# Design review: a nanobody against a Verrucomicrobiales ATPase

The target was an ATPase from a Verrucomicrobiales bacterium, possibly a single domain of it.

Target sequence: MKPIVMELELPVPRERVWQAITEPTQMREWYFGEMDDFRAEVGFETCFVVTCEGREFPHVWQVTEVVHEMRLAYGWRYEGFTGDSVVTWDLADAGAGTHLKLTHEILKPFPQDDPVFSHESCAGGWHYLLHESLQRYLAK

Starting nanobody, numbered sequentially along the chain: EVQLVESGGGLVQAGGSLRLFCAASGFSISPYFMAWLRQAPGKRREWVALITPSGRTYYADSVKDRFTISRDNAKNTVSLQMNSLKPEDTAIYFCARLVGERIDLWGQGTQVTVSS

The predicted pose of the binder on its target:
Amino acid sequence: MKPIVMELELPVPRERVWQAITEPTQMREWYFGEMDDFRAEVGFETCFVVTCEGREFPHVWQVTEVVHEMRLAYGWRYEGFTGDSVVTWDLADAGAGTHLKLTHEILKPFPQDDPVFSHESCAGGWHYLLHESLQRYLAK
Amino acid sequence: EVQLVESGGGLVQAGGSLRLFCAASGFSISPYFMAWLRQAPGKRREWVALITPSGRTYYADSVKDRFTISRDNAKNTVSLQMNSLKPEDTAIYFCARLVGERIDLWGQGTQVTVSS
């Protein structure tokens, strides 16, 4: 399975980006409004349901790696669906700003007959979240 | 501002054809799944057709072989060719952008009315 990799430069310090991807009050603004709680602590598990046009997507994340302000990784699956994946956020300084790398690696295939779970769908979702939503949020 | 604007709806007799267009502005459709959905009077909104960035298409069973979704990334448009129309196809048709598993942007819709 080919991982999804996206990189972008953000004109804010690494600490600001870290807060945006680890603080649930911020994550609800640009990432998933359905989130309840999140802590950047290895082993922390969170569950939330995204509903669209009558379909439910019960997200389950479990944090697997935390290097303060540099790396966050969590498993990503959907309750009631096959498949397993890992999302990794890597942050590095880029002058006064931040270089962000997002990697979404598929470990076990999600349902292959459902276009919502396709590689193209996931890539489009990350494109929106990073290049449109997160950038807009951080420009505030 | 980002938006989707549908056009091409109207009144057509059963067995006829229509072509709907959806123009996107404020963003490029290239990285996104794009869809047509419809809502008939008194019914829940239902998906009609879906097209991926690479051009792969999916259809609801009720329209398969009669409707064709297409995209033109250079013109930033999506279209829906509707053939062999039936009165049951009467609905407001909406163009939509999908972001992962959710729809985050809708057009205002265009009315299609199929008379017997």
């Amino acid at each position: 399975m080919k991982p999804i990799v996206m990189e972008l430069e953000l004109p804010v310090p690494r600490e600001r980006v870290w807060q945006a991807i680890t603080e649930p009050t911020q994550m609800r603004e640009w990432y998933f409004g359905e989130m309840d709680d999140f802590r950047a602590e290895v082993g922390f598990e969170t569950c939330f349901v995204v509903t669209c046009e009558g379909r439910e997507f019960p997200h389950v994340w479990q944090v697997t790696e935390v290097v303060h302000e540099m790396r966050l990784a969590y498993g990503w699956r959907y309750e009631g669906f096959t498949g397993d994946s890992v999302v990794t956020w890597d942050l590095a300084d880029a002058g006064a700003g931040t270089h962000l790398k997002l990697t979404h690696e598929i470990l076990k295939p999600f349902p292959q007959d459902d276009p919502v779970f396709s590689h193209e769908s996931c890539a489009g979702g990350w494109h929106y979240l990073l290049h449109e939503s997160l950038q807009r949020y951080l420009a505030k | 501002e980002v938006q989707l604007v549908e056009s091409g709806g109207g009144l057509v007799q059963a067995g006829g054809s229509l072509r709907l267009f959806c123009a996107a502005s404020g963003f490029s459709i290239s990285p996104y799944f794009m869809a047509w959905l419809r809502q008939a009077p008194g019914k829940r909104r239902e998906w009609v057709a879906l097209i991926t960035p690479s051009g792969r298409t999916y259809y609801a069973d009720s329209v398969k072989d009669r409707f064709t979704i297409s995209r033109d990334n250079a013109k930033n448009t999506v279209s829906l060719q509707m053939n062999s129309l039936k009165p049951e196809d009467t609905a407001i048709y909406f163009c939509a952008r999908l972001v992962g598993e959710r729809i985050d942007l809708w057009g205002q819709g265009t009315q299609v009315t199929v008379s017997s």

Every structure and binding outcome here was computed, and none was measured.

## CDR2 and the tip of CDR3

The first mutant was Ser54Arg/Tyr58Leu/Gly100Asn. In CDR2, Ser54 had hydrogen-bonded to target Glu120 and Tyr58 had rested on target Pro115, while Gly100 in CDR3 had made a backbone hydrogen bond to target Ser121. Predicted affinity fell sharply relative to the parent, the best design so far. No reliable pose emerged, and the loss could not be assigned to any one substitution.

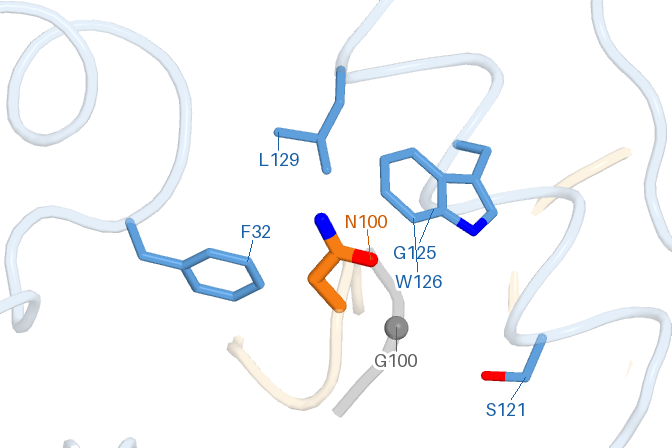
Gly100Asn, with the old residue in gray, the new side chain in orange and target residues, including Ser121, Gly125 and Trp126, in blue. Only one of the repeated predictions is pictured each time, with dashes for its possible hydrogen bonds; the text counts only contacts that most of the models share.

## CDR3 side chains

Arg102His replaced an arginine that formed a salt bridge with target Glu34 and lay against target Val50 and Cys52. Modelling suggested that it severely hindered recognition. The complex could not be placed with confidence, but histidine, shorter and mostly neutral, would probably fail to keep the salt bridge.

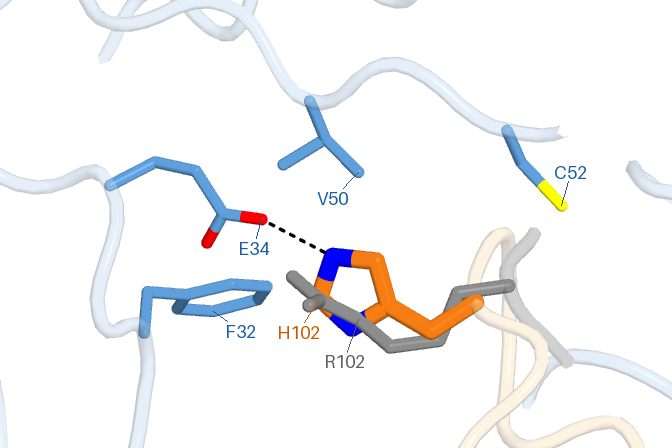
Arg102His beside target Phe32, Glu34, Val50 and Cys52.

Arg97Asp changed a residue that leaned on target Tyr128 and paired with target Glu132. This mutant was predicted to bind far less tightly than the parent. Its pose was uncertain, though a short acid would plausibly lose the tyrosine contact and repel the glutamate.

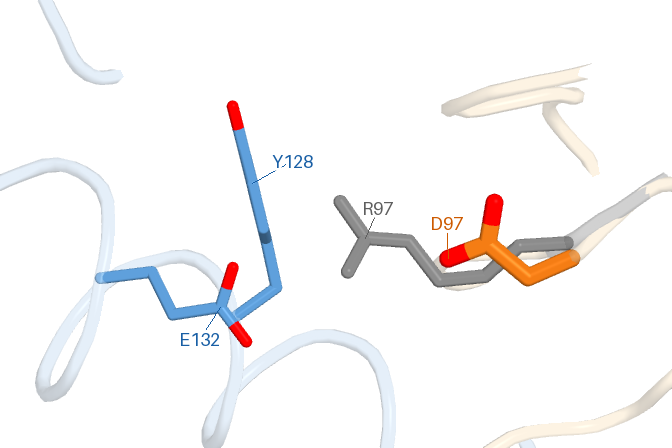
Arg97Asp laid onto the parent's pose, with target Tyr128 and Glu132.

Val99Tyr altered a side chain lying against Gly125 and Tyr128 on a target helix. Here computed binding suffered greatly. No dependable structure resulted; the ring may have been too large for a space that suited valine.

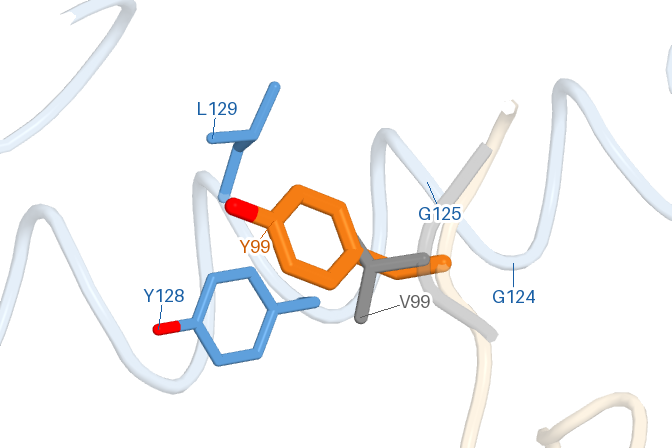
Val99Tyr near target Gly124, Gly125, Tyr128 and Leu129.

## CDR2 and the base of CDR3

Ser54Thr/Tyr58Leu/Asp104Asn changed the serine bonded to target Glu120, the tyrosine on target Pro115 and an aspartate that grazed target Tyr128. The combination improved predicted binding and became the parent.

Thr54 kept the hydrogen bonds and added packing against target Glu120, while Leu58 and Asn104 touched what their predecessors had. Binder Arg56 gained a salt bridge to that glutamate as binder Thr52 lost its hydrogen bond to it, and binder Arg102 gained a hydrogen bond to the backbone of target Tyr31. Threonine's extra methyl may have helped, but no substitution was tested alone.

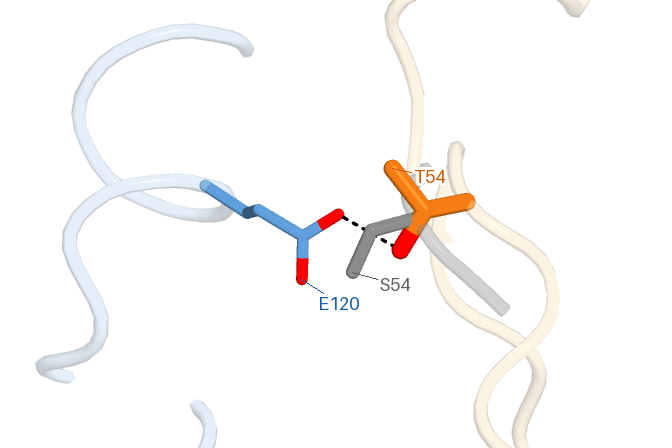
Ser54Thr beside target Glu120.

## The tip of CDR3

Gly100Leu/Glu101Phe/Arg102Ile made the loop tip hydrophobic. Gly100 had bonded to target Ser121, and Glu101 had contacted target Val50 and Phe57 and hydrogen-bonded to target His59. Arg102 had engaged target Tyr31, Phe32, Glu34 and Val50. Expected affinity was reduced.

Leu100 made only glancing contacts, Phe101 lay instead against target Pro115, Val116 and Ser121, and Ile102 met target Cys52. Binder Phe33 lost target Pro115, and framework Leu37 and Arg45 lost target Glu53. The nanobody seemed to have shifted, with new packing that did not repay the lost polar bonds.

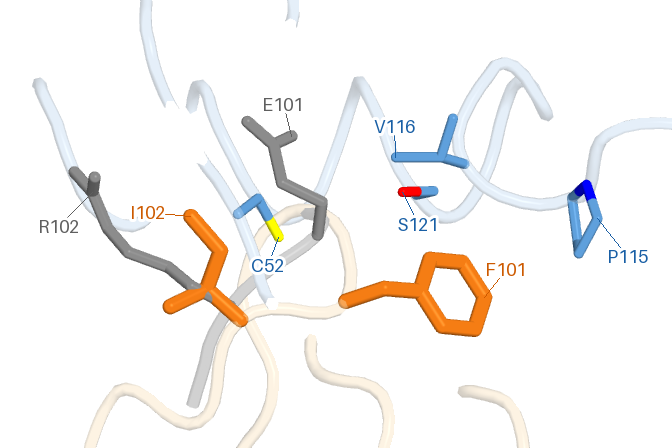
Glu101Phe/Arg102Ile with the parent laid onto the new pose, showing target Cys52, Pro115, Val116 and Ser121.

Gly100Leu alone replaced the glycine bonded to target Ser121. The prediction was that it greatly hindered recognition. No trustworthy pose was found. There was probably little room for a side chain here unless the loop moved, as it appeared to in the preceding mutant.

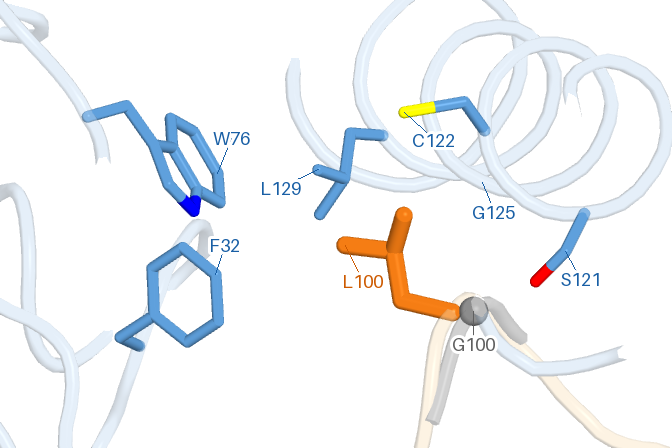
Gly100Leu among target Phe32, Trp76, Ser121, Cys122, Gly125 and Leu129.

## CDR2 and the flanks of CDR3

Pro53Leu/Leu58Ile/Arg97Thr changed residues that touched, respectively, target Glu120, Pro115, and both Tyr128 and Glu132. This mutant was computed to bind much less tightly than the parent. Its contacts could not be established. Losing the arginine's salt bridge was a plausible cause, though either CDR2 substitution could have contributed.

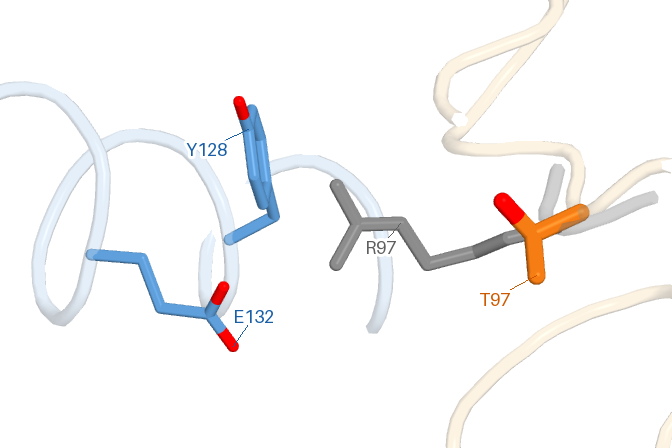
Arg97Thr beside target Tyr128 and Glu132.

Ile103Arg put a charge where isoleucine had rested on target Cys52. Modelled binding suffered badly. With no convincing pose to inspect, one inference was that this spot preferred a compact nonpolar group, despite the nearby target Glu53.

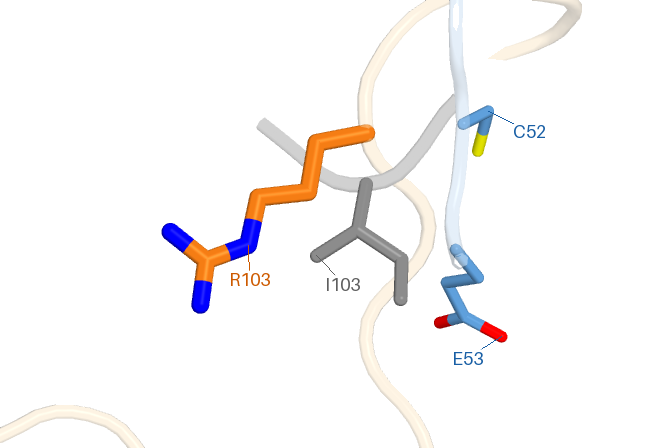
Ile103Arg beside target Cys52 and Glu53.

Arg102Gly removed the side chain that paired with target Glu34 and reached target Tyr31, Phe32 and Val50. It greatly weakened predicted binding. The pose was unresolved, but as with histidine, the result suggested a need for arginine's reach and charge.

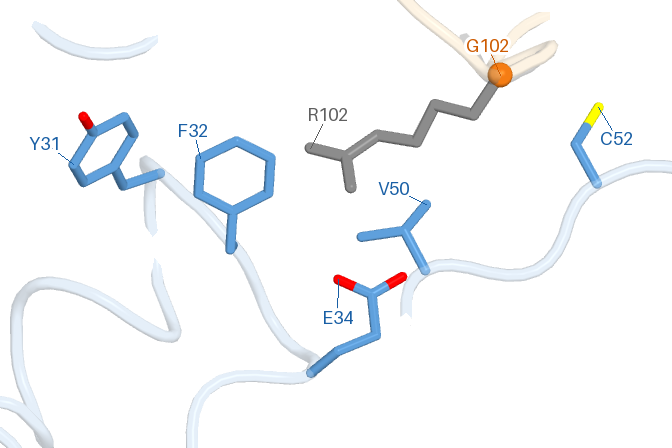
Arg102Gly with target Tyr31, Phe32, Glu34, Val50 and Cys52.

## Around target Pro115 and Glu120

Leu58Tyr restored the original residue where leucine lay on target Pro115. Predicted affinity improved, and this mutant became the parent, retaining Thr54 and Asn104. Tyr58 contacted the same proline, and binder Thr52 regained its hydrogen bond to target Glu120. Aromatic rings stack well on proline, which may explain the preference. The earlier gain had therefore probably come despite Tyr58Leu.

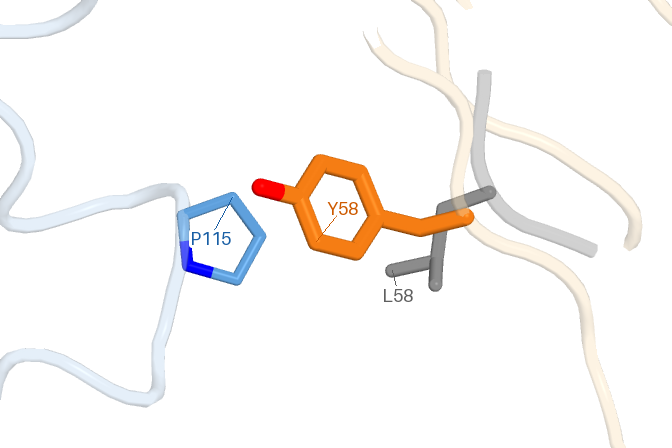
Leu58Tyr beside target Pro115.

Phe33His changed a CDR1 ring seated against target Pro115, Glu120 and Ser121. Modelling suggested that it hindered recognition. His33 kept those contacts and added hydrogen bonds to target Ser118 and the backbone of target Pro115, so the contacts did not explain the loss. Stripping water from a polar ring may have cost more than the bonds returned.

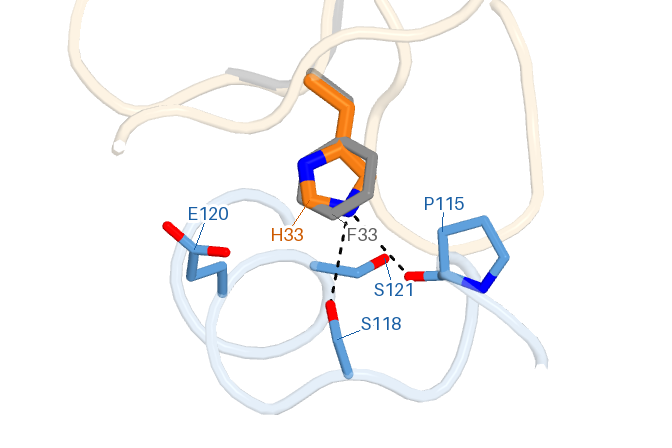
Phe33His with target Pro115, Ser118, Glu120 and Ser121.

Thr52Ala removed a CDR2 hydroxyl that hydrogen-bonded to target Glu120. This mutant was predicted to bind more tightly than the parent and took its place. Ala52 only brushed the glutamate, and no new contact accounted for the gain. With binder Thr54 and Arg56 already engaging that residue, the hydroxyl may have been dispensable.

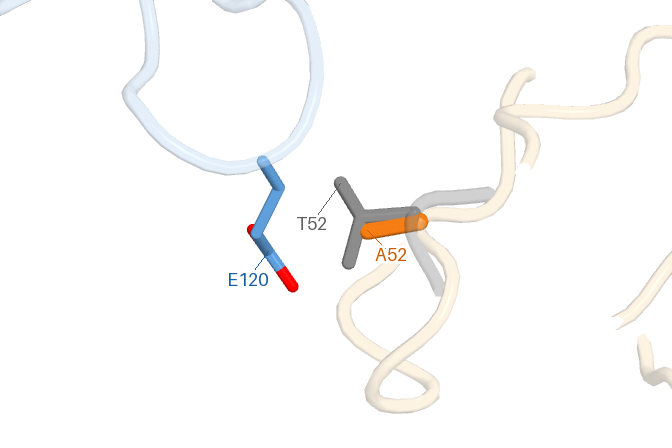
Thr52Ala beside target Glu120.

Tyr58Val shortened the side chain covering target Pro115. In this case, computed binding suffered heavily. Val58 scarcely reached the proline, and binder Thr54 lost its backbone hydrogen bond to target Glu120, although binder Val99 gained contact with target Gly125. The tyrosine ring probably helped seat CDR2 as a whole.

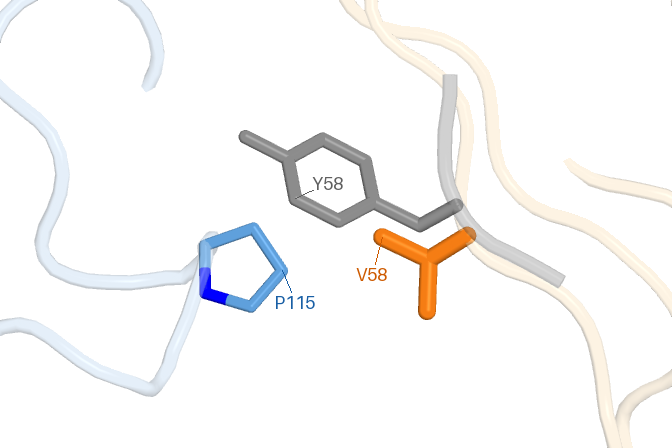
Tyr58Val beside target Pro115.

## Around target Tyr128 and Glu132, and across the loops

Arg97Gly removed the side chain engaging target Tyr128 and Glu132. It sharply weakened modelled binding. Gly97 held no consistent contact, while binder Val99 picked up target Gly125 and binder Ile103 picked up target Glu53. These additions apparently could not replace the arginine's packing and charge pairing.

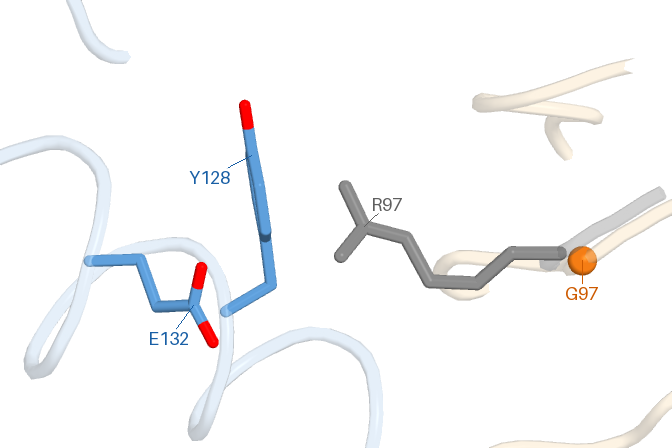
Arg97Gly beside target Tyr128 and Glu132.

Tyr32Leu/Thr54His/Glu101Trp altered all three CDRs. Tyr32 had lain against target Gly124, His127 and Tyr128 and hydrogen-bonded to target Glu132. Thr54 had held target Glu120, and Glu101 had met target Val50, Phe57 and His59. Predicted affinity dropped steeply. No credible complex emerged. Each substitution could have disrupted hydrogen bonding, and their effects could not be separated.

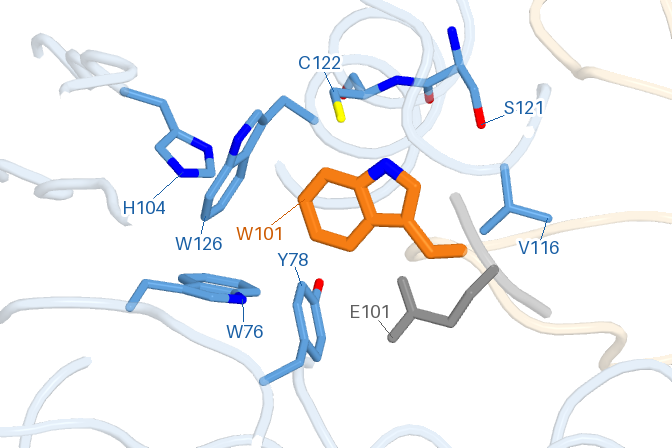
Glu101Trp among target Trp76, Tyr78, His104, Val116, Ser121, Cys122 and Trp126.

Arg97Tyr put a ring in place of the arginine contacting target Tyr128 and Glu132. The prediction indicated poorer recognition than the parent's. Tyr97 merely skimmed target Tyr128, the salt bridge vanished, and binder Gly100 lost its bond to target Ser121. Binder Val99 and Ile103 again gained target Gly125 and Glu53. Bulk without positive charge seemed insufficient here.

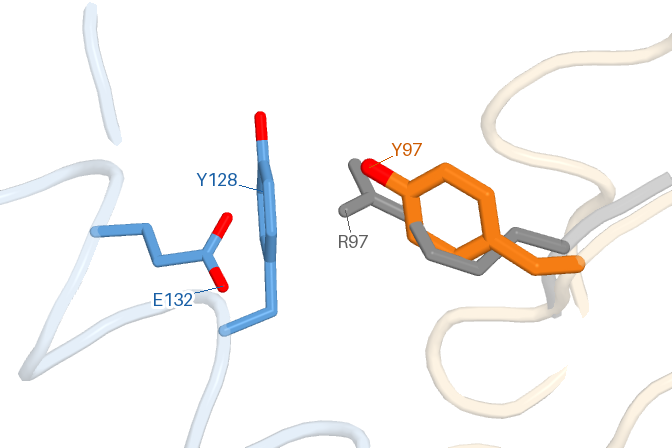
Arg97Tyr beside target Tyr128 and Glu132.

## The whole interface

The best design was Thr52Ala/Ser54Thr/Asp104Asn, which had a confidently modelled interface and was predicted to bind far better than the starting nanobody.

Final sequence: EVQLVESGGGLVQAGGSLRLFCAASGFSISPYFMAWLRQAPGKRREWVALIAPTGRTYYADSVKDRFTISRDNAKNTVSLQMNSLKPEDTAIYFCARLVGERINLWGQGTQVTVSS

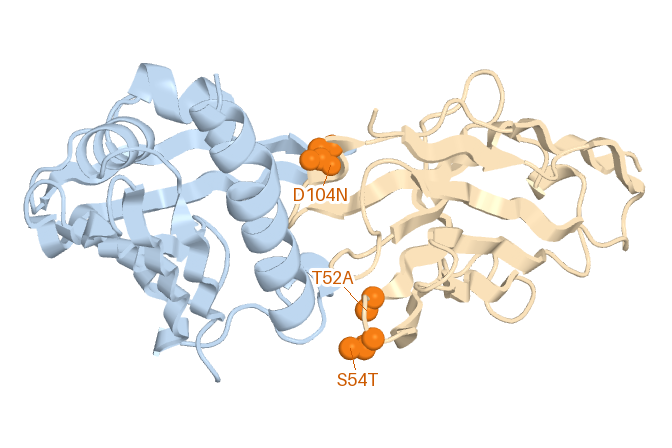
The final complex, with the target in pale blue, the binder in pale orange and the Thr52Ala/Ser54Thr/Asp104Asn side chains as orange spheres.

The predictions favored arginines facing the target's acids: binder Arg97 at target Glu132 and binder Arg102 at target Glu34. Every mutant that replaced either fared worse. Binder Arg56 and Arg45 also paired with target Glu120 and Glu53, though neither was varied.

Around target Pro115, they favored the aromatic rings of binder Phe33 and Tyr58 over histidine at 33 or aliphatic residues at 58. Beside target Glu120, they preferred a small Ala52 in the binder, accompanied by Thr54, whose benefit was never separated from that of Asn104. Binder Tyr32 and Glu101 supplied both packing and hydrogen bonds, but were changed only in combinations.

In CDR3, the predictions favored compact nonpolar Val99 and Ile103, with glycine at 100. They argued against adding bulk at those positions or trading the loop's charged residues for hydrophobic ones.